The target is an HTH hxlR-type domain-containing protein from Actinomycetes, possibly just one domain of it: MTDPAARFDPVCPSGIAPIRIGDKWTAMVISLLAQEPMRYSTIRAQIGPVTAKVLTTALRDLERDGFVARTEHPGPPRSVHYALTELGRTLLPAIALAVRWAHDHLGAMLDAQEAYDREHARQGRVDLR

The starting binder is a nanobody: EVQLLESGGGLVQAGDSLRLSCAASGRTRGILNMGWFRQAPGKEREFVAAINVVFGITYYADSVKGRFTISRDNAKNTVYLQMNSLKPEDTAIYYCAAHDNLDFYKPWDLSLYDYWGQGTQVTVSS

Predicted complex (target, then binder):
């Protein structure tokens, strides 16, 4: 079935990749690992108010897609580190562009949302007609 | 157009703590990273710590991990460097720096930083 809207979305990174522009946890994990490999506990401490379920899911998805590698280091005690792969590093410029856009324009977008919501609240009252 | 003003440097003994501050003023809206570099006599300027303004992610040089903590007060556009367990090797001029470069994920890269403070001396005697 061909959807007219599909002409805008068939290969959009936000539609076919696990990385969405503005996805907070994924962008933060990738940005954090750009510096060095890290253990799960270090990642969680740096990101802050993320649940273990959310972070574990994000790391698993990134590993499945080839952006993050999970590595065991032998020795007492054994440790597990997550590292950005070469493929994962290719996401950094895209994240940087999205971060710049959000930093520069998020205020204007939020203003537009408020205006829309005010207008559609009035239209909703009219539509009860 | 961004001005950075450091404060808090001084002379302390090994093992002491010191807190540096860096206030940013001017056109600060575009800044993506703020951080600290240091330069000891006869050495090149080296990365110490940085904080990303958008995500709040902090970065540290290996030589200061566990001893130094960087933080930011968003309301005041001020960055702090808490330096604990100071060693004579930490003696240097400490510079606050900031940049608005899209390569925000490379906070250690000196070449990205366009805005620099005048520096504040930290001296740690044994």
């Amino acid at each position: 079935m061909t959807d007219p809207a599909a002409r805008f979305d068939p290969v959009c990174p936000s539609g076919i990749a696990p990385i969405r522009i503005g996805d907070k946890w994924t962008a933060m994990v990738i940005s954090l690992l750009a510096q060095e490999p890290m253990r799960y506990s270090t990642i969680r401490a740096q990101i802050g108010p993320v649940t273990a379920k959310v972070l574990t899911t994000a790391l698993r998805d990134l590993e499945r897609d080839g952006f993050v590698a999970r590595t065991e280091h032998p020795g007492p005690p054994r440790s597990v580190h997550y590292a950005l792969t070469e493929l994962g590093r290719t996401l950094l410029p895209a994240i940087a562009l999205a971060v710049r856009w959000a930093h520069d324009h998020l205020g204007a977008m939020l203003d537009a949302q408020e205006a829309y919501d005010r207008e559609h609240a009035r239209q909703g009252r009219v539509d009860l007609r | 157009e961004v001005q950075l003003l450091e404060s808090g440097g001084g002379l302390v003994q090994a093992g002491d703590s010191l807190r540096l501050s860096c206030a940013a003023s001017g056109r600060t809206r575009g800044i993506l990273n703020m951080g600290w570099f240091r330069q000891a006599p006869g050495k090149e300027r080296e990365f110490v710590a940085a904080i990303n303004v958008v995500f709040g992610i902090t970065y540290y040089a290996d030589s200061v991990k566990g001893r130094f903590t960087i933080s930011r007060d968003n309301a005041k556009n001020t960055v702090y460097l808490q330096m604990n367990s100071l060693k004579p090797e930490d003696t240097a001029i400490y510079y606050c720096a900031a940049h608005d470069n899209l390569d925000f994920y490379k906070p250690w890269d000196l070449s990205l930083y366009d805005y620099w403070g005048q520096g504040t001396q930290v001296t740690v005697s044994s």

The site is mostly helical. Target residues Ala27, Met28, Leu32, Leu92, Ile95, Ala96 and Val99 offer a nonpolar surface, with polar groups from Ser31, Gln35, Glu36, Gln46, Arg100 and His103. All three of the nanobody's CDR loops reach it. Every structure and binding effect here is computed, and none is measured.

Numbering runs sequentially along each chain and follows no antibody scheme. Mutated residues always belong to the binder, and the residues they contact belong to the target. Each round is compared with the reference, the best design so far.

Round 1 is R29W+I57L+D100F+Y105M. Arg29 in CDR1 and Asp100 in CDR3 make backbone hydrogen bonds with the target's His103 and Arg100, respectively. Ile57 in CDR2 rests on Met28 and Leu32, and Tyr105 in CDR3 on Ala34 and Leu92. Looking at these mutations, the predicted binding verdict is unfavorable. The variant cannot be placed reliably, and any of the four could be responsible.

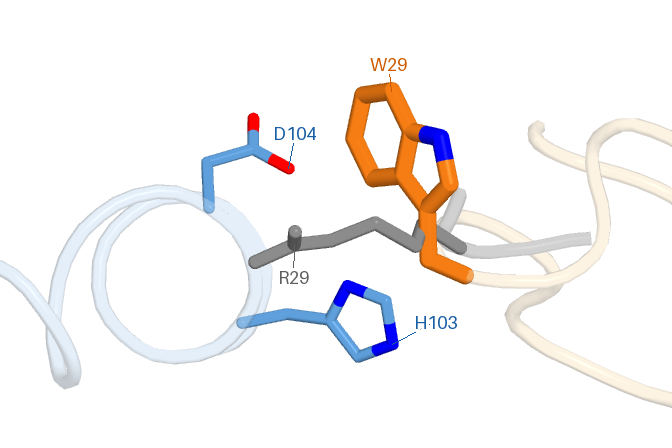
R29W is overlaid on the reference pose near His103 and Asp104, with the old side chain gray, the new one orange and target residues blue. Each close-up shows one of several predicted models, with close polar atoms joined by dashes; the text follows the consensus of the predictions, so the two can differ.

Round 2, R29S+F104W, shortens Arg29 and enlarges CDR3's Phe104, which lies against the target's Ser31, Ile95 and Ala96. For this mutant, predicted target binding is diminished. No dependable pose emerges, though tryptophan's double ring may fit poorly between these helices.

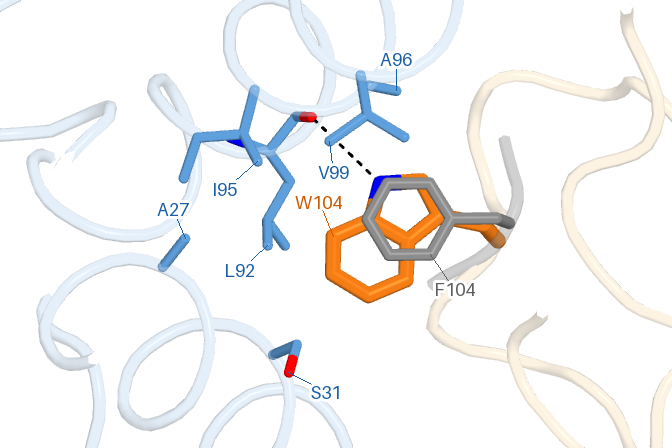
F104W is shown among target residues including Ser31, Ile95, Ala96 and Val99.

Round 3, R29S+L102N, combines the same serine with a change at CDR3's Leu102, which touches the target's Ala96 and Arg100. It would seem that the pair leaves predicted affinity lower. The binding geometry is uncertain. Losing leucine's nonpolar contact may matter in this background, but the two effects cannot be separated.

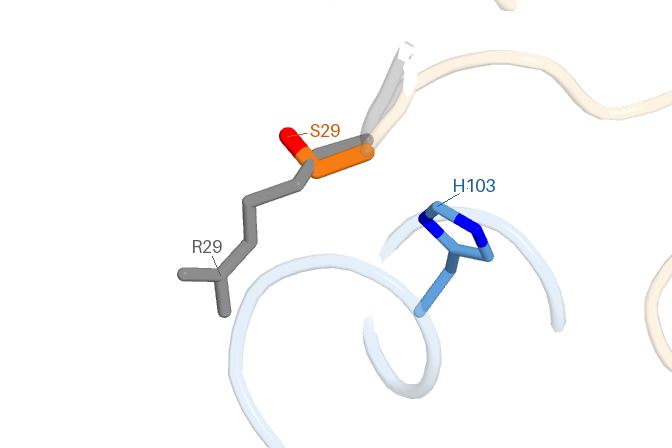
R29S is overlaid on the reference pose beside the target's His103.

Round 4 tries R29S+I57L, at the backbone bond to His103 and the contact with the target's Met28 and Leu32. Carrying both, the binder is predicted to be about unchanged in binding relative to the reference. Ser29 keeps the bond, which needs no particular side chain, and Leu57 adds Ser31 to isoleucine's contacts. The starting design remains the reference, and suspicion for the previous two rounds shifts toward F104W and L102N.

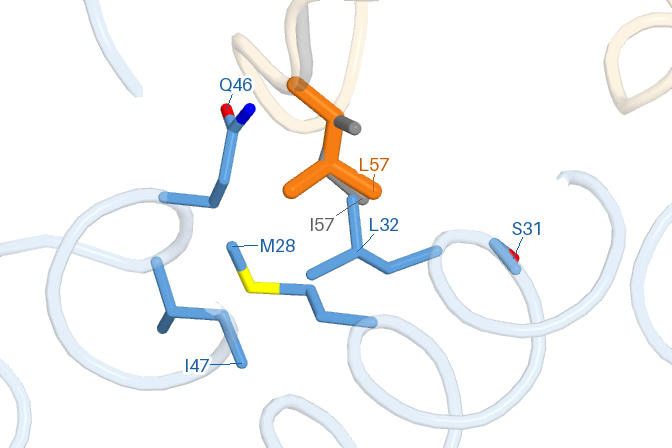
I57L is shown near the target's Met28, Ser31 and Leu32, with the old binder laid onto the new pose.

Round 5 is F55N+I57V, both in CDR2. Phe55 covers the target's Ala27, Met28, Ser31 and Val99, and Ile57 shares Met28 with it. For this pair, the computed binding verdict is unfavorable. No trustworthy pose results. Both side chains shrink and one turns polar, which probably leaves the surface around Met28 poorly covered.

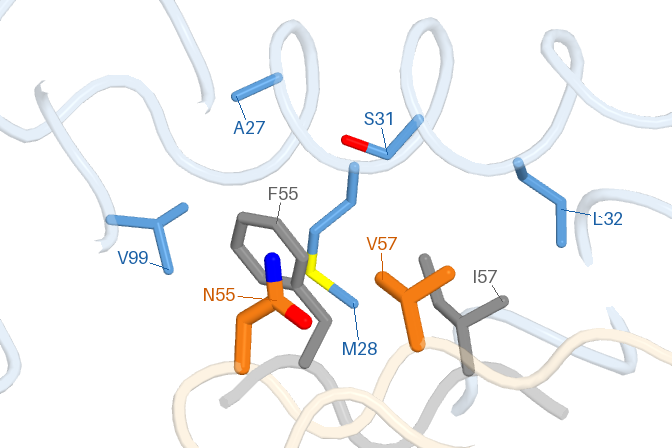
F55N and I57V are shown with the target's Ala27, Met28, Ser31, Leu32 and Val99.

Round 6, R29K+F55A+L102Q+F104M, alters the residue bonded to His103 and three hydrophobic residues spanning the target from Ala27 and Met28 to Ile95, Ala96 and Arg100. Target binding is predicted to be diminished. The complex is too uncertain to interpret, but removing two aromatic rings from a largely nonpolar interface is a plausible cause.

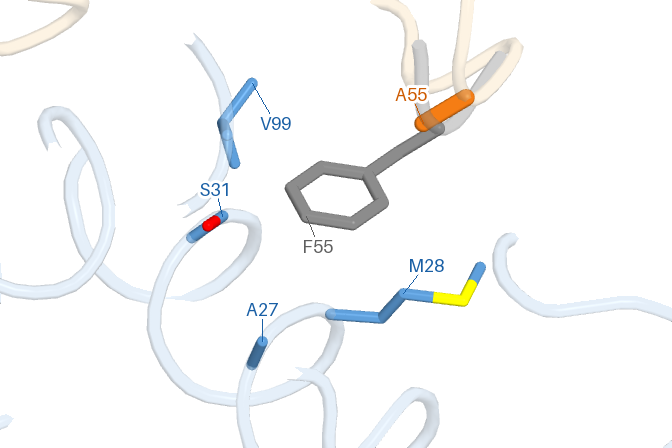
F55A is overlaid on the reference pose by the target's Ala27, Met28, Ser31 and Val99.

Round 7 is V54F+I57L. Val54 in CDR2 touches only the target's Val99, while Ile57 sits on Met28 and Leu32. It would seem that these mutations leave predicted affinity higher. Phe54 keeps Val99 and reaches along the helix to Ala102 and His103, and Leu57 again picks up Ser31. Since I57L made little difference alongside R29S, the gain probably comes from the ring covering surface that valine cannot reach. Both mutations enter the reference.

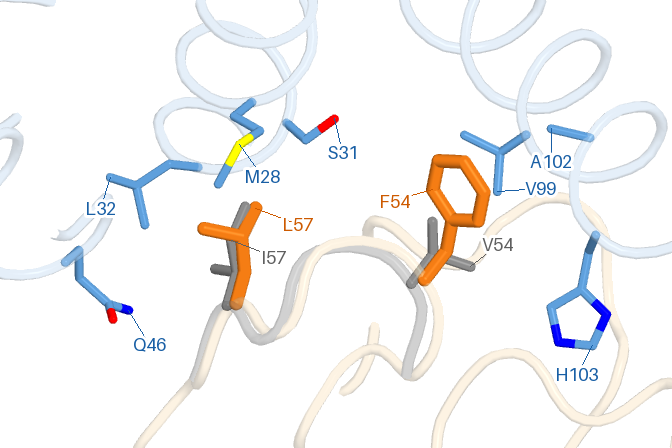
I57L and V54F are shown with the target's Met28, Ser31, Leu32, Val99, Ala102 and His103.

Round 8, F54L+F104Y+Y105F+W108Y, changes four aromatics. Phe54 spans the target's Val99, Ala102 and His103, and Phe104 now meets Ser31, Ala96 and Val99. Tyr105 lies on Ala34 and Leu92, and CDR3's Trp108 on Gln35. Carrying these, the binder is predicted to be impaired in binding relative to the reference. Its placement is unresolved. Each swap looks conservative, but losing the ring at 54 or burying a hydroxyl at 104 could be costly.

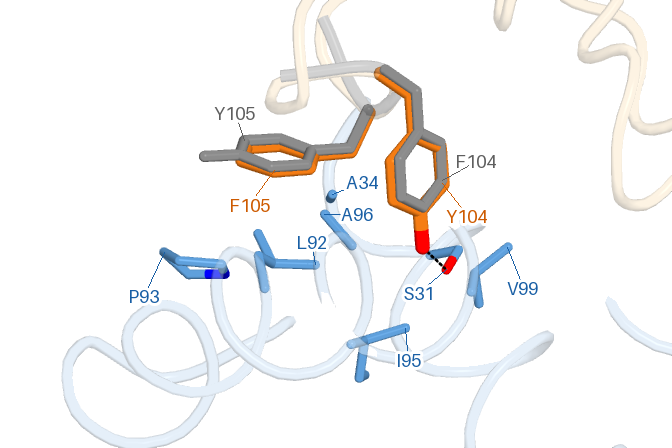
F104Y and Y105F are shown near the target's Ser31, Ala34, Leu92, Ala96 and Val99.

Round 9 is N101S+L102N in CDR3. Asn101 only grazes the target's Arg100, while Leu102 contacts Ala96, Leu97 and Arg100. Looking at the pair, the predicted binding verdict is neutral. Ser101 stays peripheral, and Asn102 trades leucine's packing for a hydrogen bond to Arg100. The exchange seems roughly even here, so round 3 does not reflect a general need for leucine. The reference stays as it is.

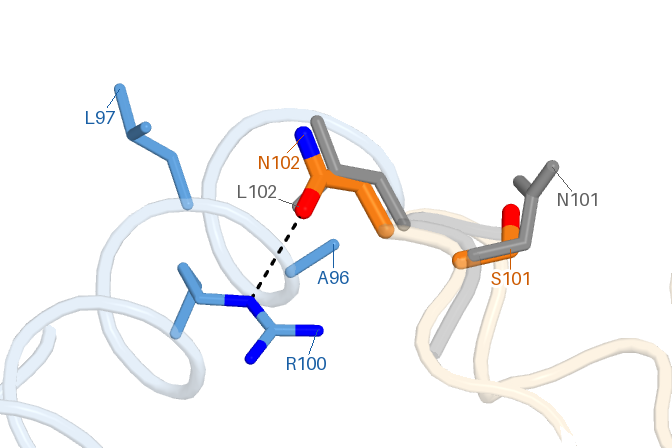
L102N and N101S are shown beside the target's Ala96, Leu97 and Arg100.

Round 10 is R29L+G30K+Y59L+L102I. Arg29 now just brushes the target's His103 and Asp104, and Gly30 in CDR1 bonds to Arg100 through its backbone. Tyr59 in CDR2 leans on Gln35, and Leu102 on Ala96, Leu97 and Arg100. Predicted target binding is greatly diminished. With no reliable pose, explanations are tentative. Replacing glycine may strain the loop, lysine brings positive charge near Arg100, and position 59 loses its ring.

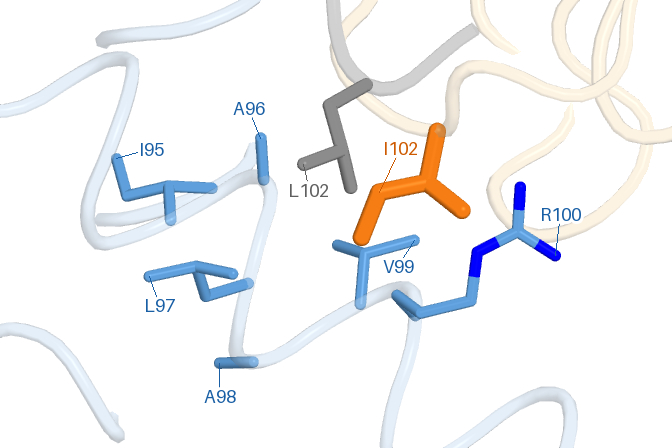
L102I is overlaid on the reference pose near the target's Ala96, Leu97 and Arg100.

Round 11, F55A+L57V, concerns the CDR2 residues that together cover the target's Ala27, Met28, Ser31, Leu32 and Val99. It would seem that this leaves predicted affinity far lower. The model finds no convincing arrangement. As in round 5, both positions shrink together, suggesting that the patch needs bulk without showing which loss matters more.

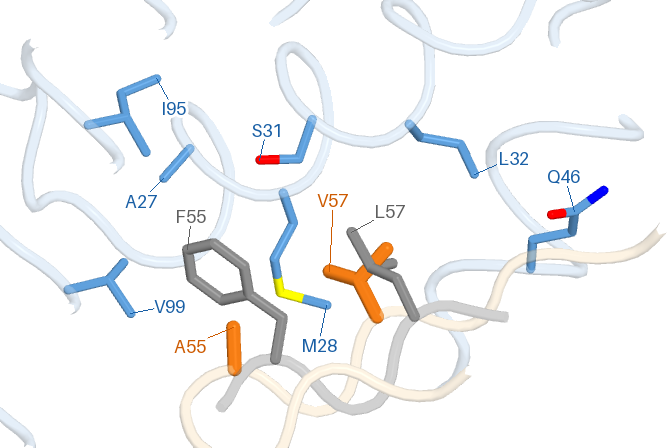
L57V and F55A are shown with the target's Ala27, Met28, Ser31, Leu32 and Val99.

Round 12 is R29Y+Y59L+N101Y+L102M. Arg29 and Asn101 have only glancing contacts, near the target's His103 and Arg100. Tyr59 meets Gln35, and Leu102 meets Ala96, Leu97 and Arg100. With these mutations, the binder is predicted to be severely impaired relative to the reference. The pose is again uncertain. Y59L, shared with round 10, is a suspect, though the new tyrosines might also crowd the edge of the site.

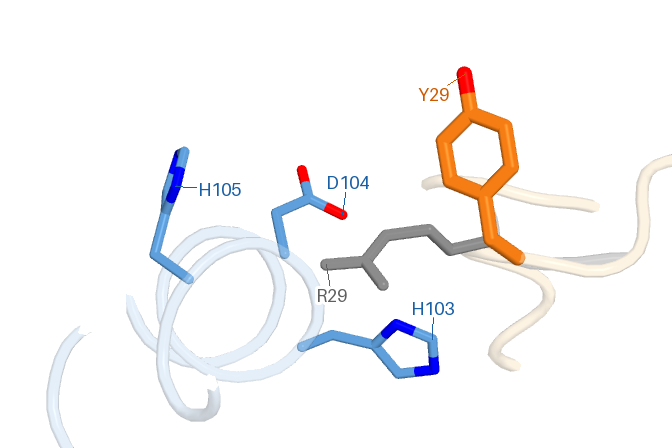
R29Y is overlaid on the reference pose near the target's His103, Asp104 and His105.

Round 13 is F55W+Y59W+L102N+W108N. Phe55 covers the target's Ala27, Met28, Ser31 and Val99. Tyr59 and Trp108 both rest on Gln35, and Leu102 on Ala96, Leu97 and Arg100. Looking at this set, the predicted binding verdict is strongly favorable.

Trp55 gives up Ser31 and reaches Ile95. Trp59 lies against the target's Leu32 and Gln35 and hydrogen-bonds to the Leu32 backbone. Asn102 touches and hydrogen-bonds to Arg100, while Asn108 bonds to Gln35. Elsewhere on the binder, Leu57 gains Ile47, and Thr58 replaces its side-chain bond to Gln46 with bonds involving the backbones. Phe104 loses Ala96, and Tyr60 loses a backbone bond to Gln35.

Larger rings on the nonpolar surface and amides beside polar partners plausibly work together, though no one mutation can take the credit. All four enter the reference.

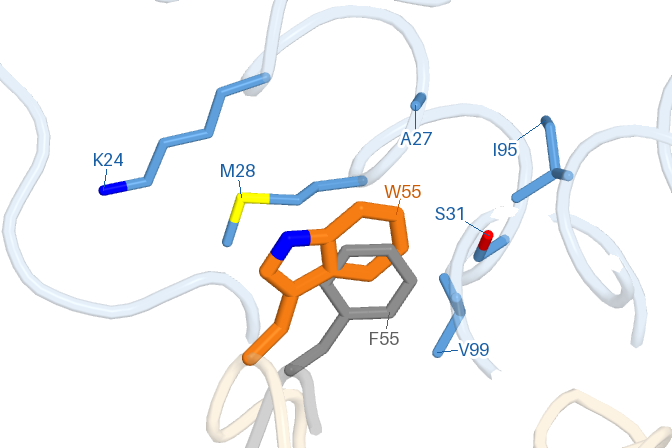
F55W is shown among target residues including Ala27, Met28, Ile95 and Val99.

Round 14 is G30Q+T58S+D100W+D103I. Gly30 and Asp100 make backbone bonds to the target's Arg100, Thr58 in CDR2 bonds to Gln46, and Asp103 in CDR3 skims Ala96. For this mutant, computed target binding is sharply diminished. It has no credible pose. Backbone bonds depend on loop shape, which these mutations may disturb, and two negative charges vanish from the loop facing Arg100.

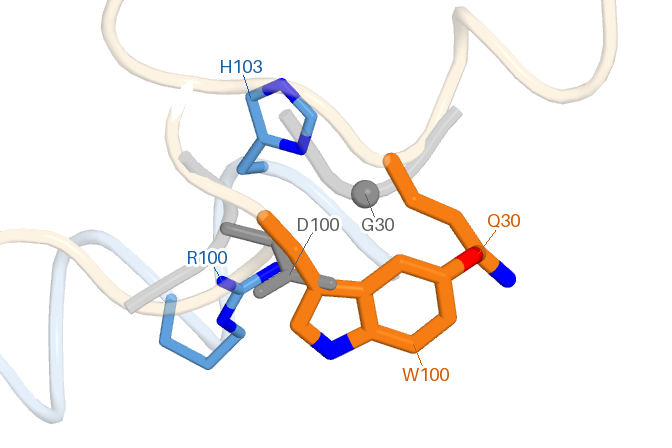
D100W and G30Q are overlaid on the reference pose near the target's Arg100 and His103.

Round 15 is F104W+K106L in CDR3. Phe104 now touches the target's Ser31 and Val99, and Lys106 has slight contact with Gln35. It would seem that the pair leaves predicted affinity much lower. Trp104 keeps the same partners, Leu106 grazes Ala34 and Gln35, and the binder's Asn108 settles against Gln35. These contacts do not explain the drop.

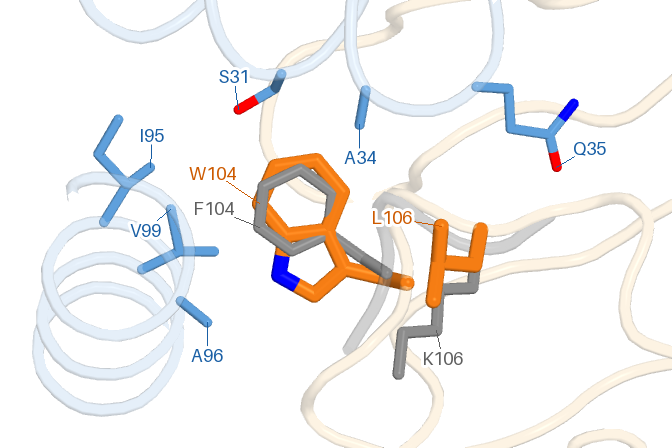
F104W and K106L are shown with the target's Ser31, Ala34, Gln35 and Val99.

Round 16, D100E+F104W, lengthens the residue whose backbone bonds to the target's Arg100 and enlarges the ring on Ser31 and Val99. Carrying both, the binder is predicted to be greatly impaired relative to the reference. Glu100 keeps the bond, Trp104 adds Ala96, and Thr58 regains its side-chain bond to Gln46. However, Trp55 loses Ile95, and Leu57 loses Met28 and Ile47. The larger ring may displace CDR2. F104W is never tested alone, but all three variants containing it fare worse.

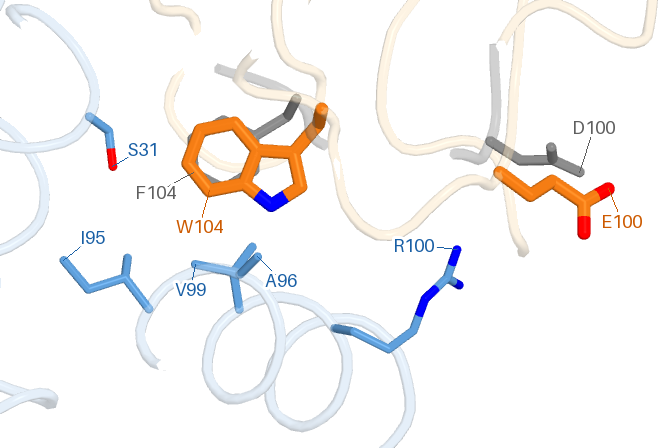
F104W and D100E are shown with the target's Ser31, Ala96, Val99 and Arg100.

Round 17 is W55Y+N102T+D103P+N108T. Trp55 covers the target's Ala27, Met28, Ile95 and Val99, Asn102 and Asn108 bond to Arg100 and Gln35, and Asp103 lightly touches Ala96. Looking at these mutations, the predicted binding verdict is strongly unfavorable. The interface cannot be modelled with confidence. Tyrosine offers less nonpolar surface, the threonines may fall short of their partners, and proline could reshape CDR3.

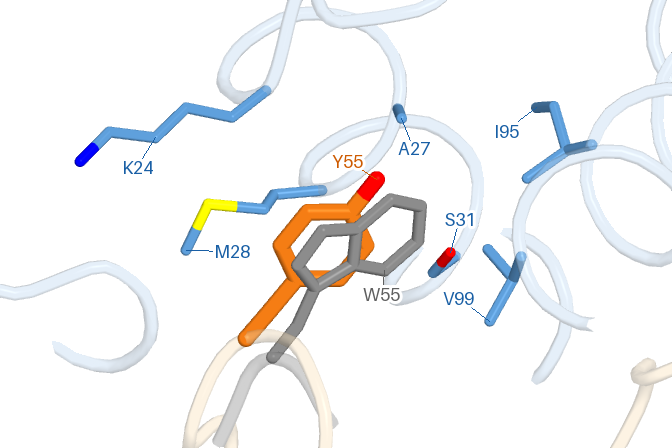
W55Y is shown among target residues including Ala27, Met28, Ile95 and Val99.

The best design overall comes from round 13 and carries V54F+F55W+I57L+Y59W+L102N+W108N: EVQLLESGGGLVQAGDSLRLSCAASGRTRGILNMGWFRQAPGKEREFVAAINVFWGLTWYADSVKGRFTISRDNAKNTVYLQMNSLKPEDTAIYYCAAHDNNDFYKPNDLSLYDYWGQGTQVTVSS

It is predicted to bind far better than the starting nanobody, with moderate confidence in the modelled interface.

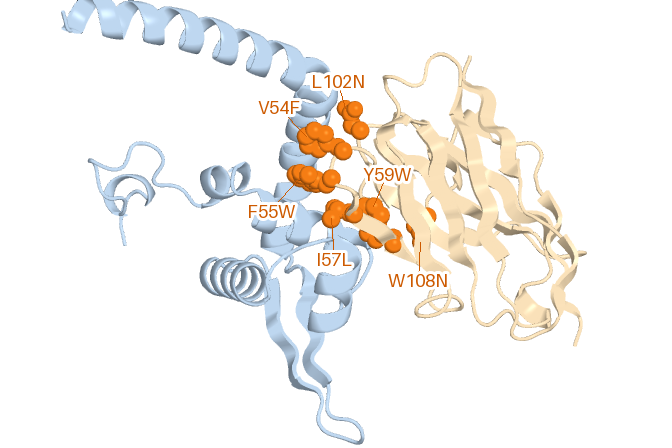
The final complex is shown with the target pale blue, the binder pale orange and side chains that differ from the start as orange spheres.

For this target, the predictions favor a bulky, hydrophobic CDR2. That means phenylalanine at 54 against Val99, Ala102 and His103, tryptophan at 55 over Ala27, Met28, Ile95 and Val99, leucine at 57 on Met28, Leu32 and Ile47, and tryptophan at 59 by Leu32 and Gln35. In CDR3 they favor keeping Phe104 and Tyr105 against the helices. Asparagines at 102 and 108 suit the target's Arg100 and Gln35, at least alongside the two tryptophans.

The best design also retains the backbone bonds from its Gly30 and Asp100 to the target's Arg100, the bonds from Thr58 to Gln46, and a salt bridge from framework Lys65 to Glu36. The predictions argue against shrinking 55 and 57 together, putting leucine at 59, enlarging 104 to tryptophan, or placing large side chains at 30 and 100. Every variant changes several residues, so these preferences are inferred from combinations.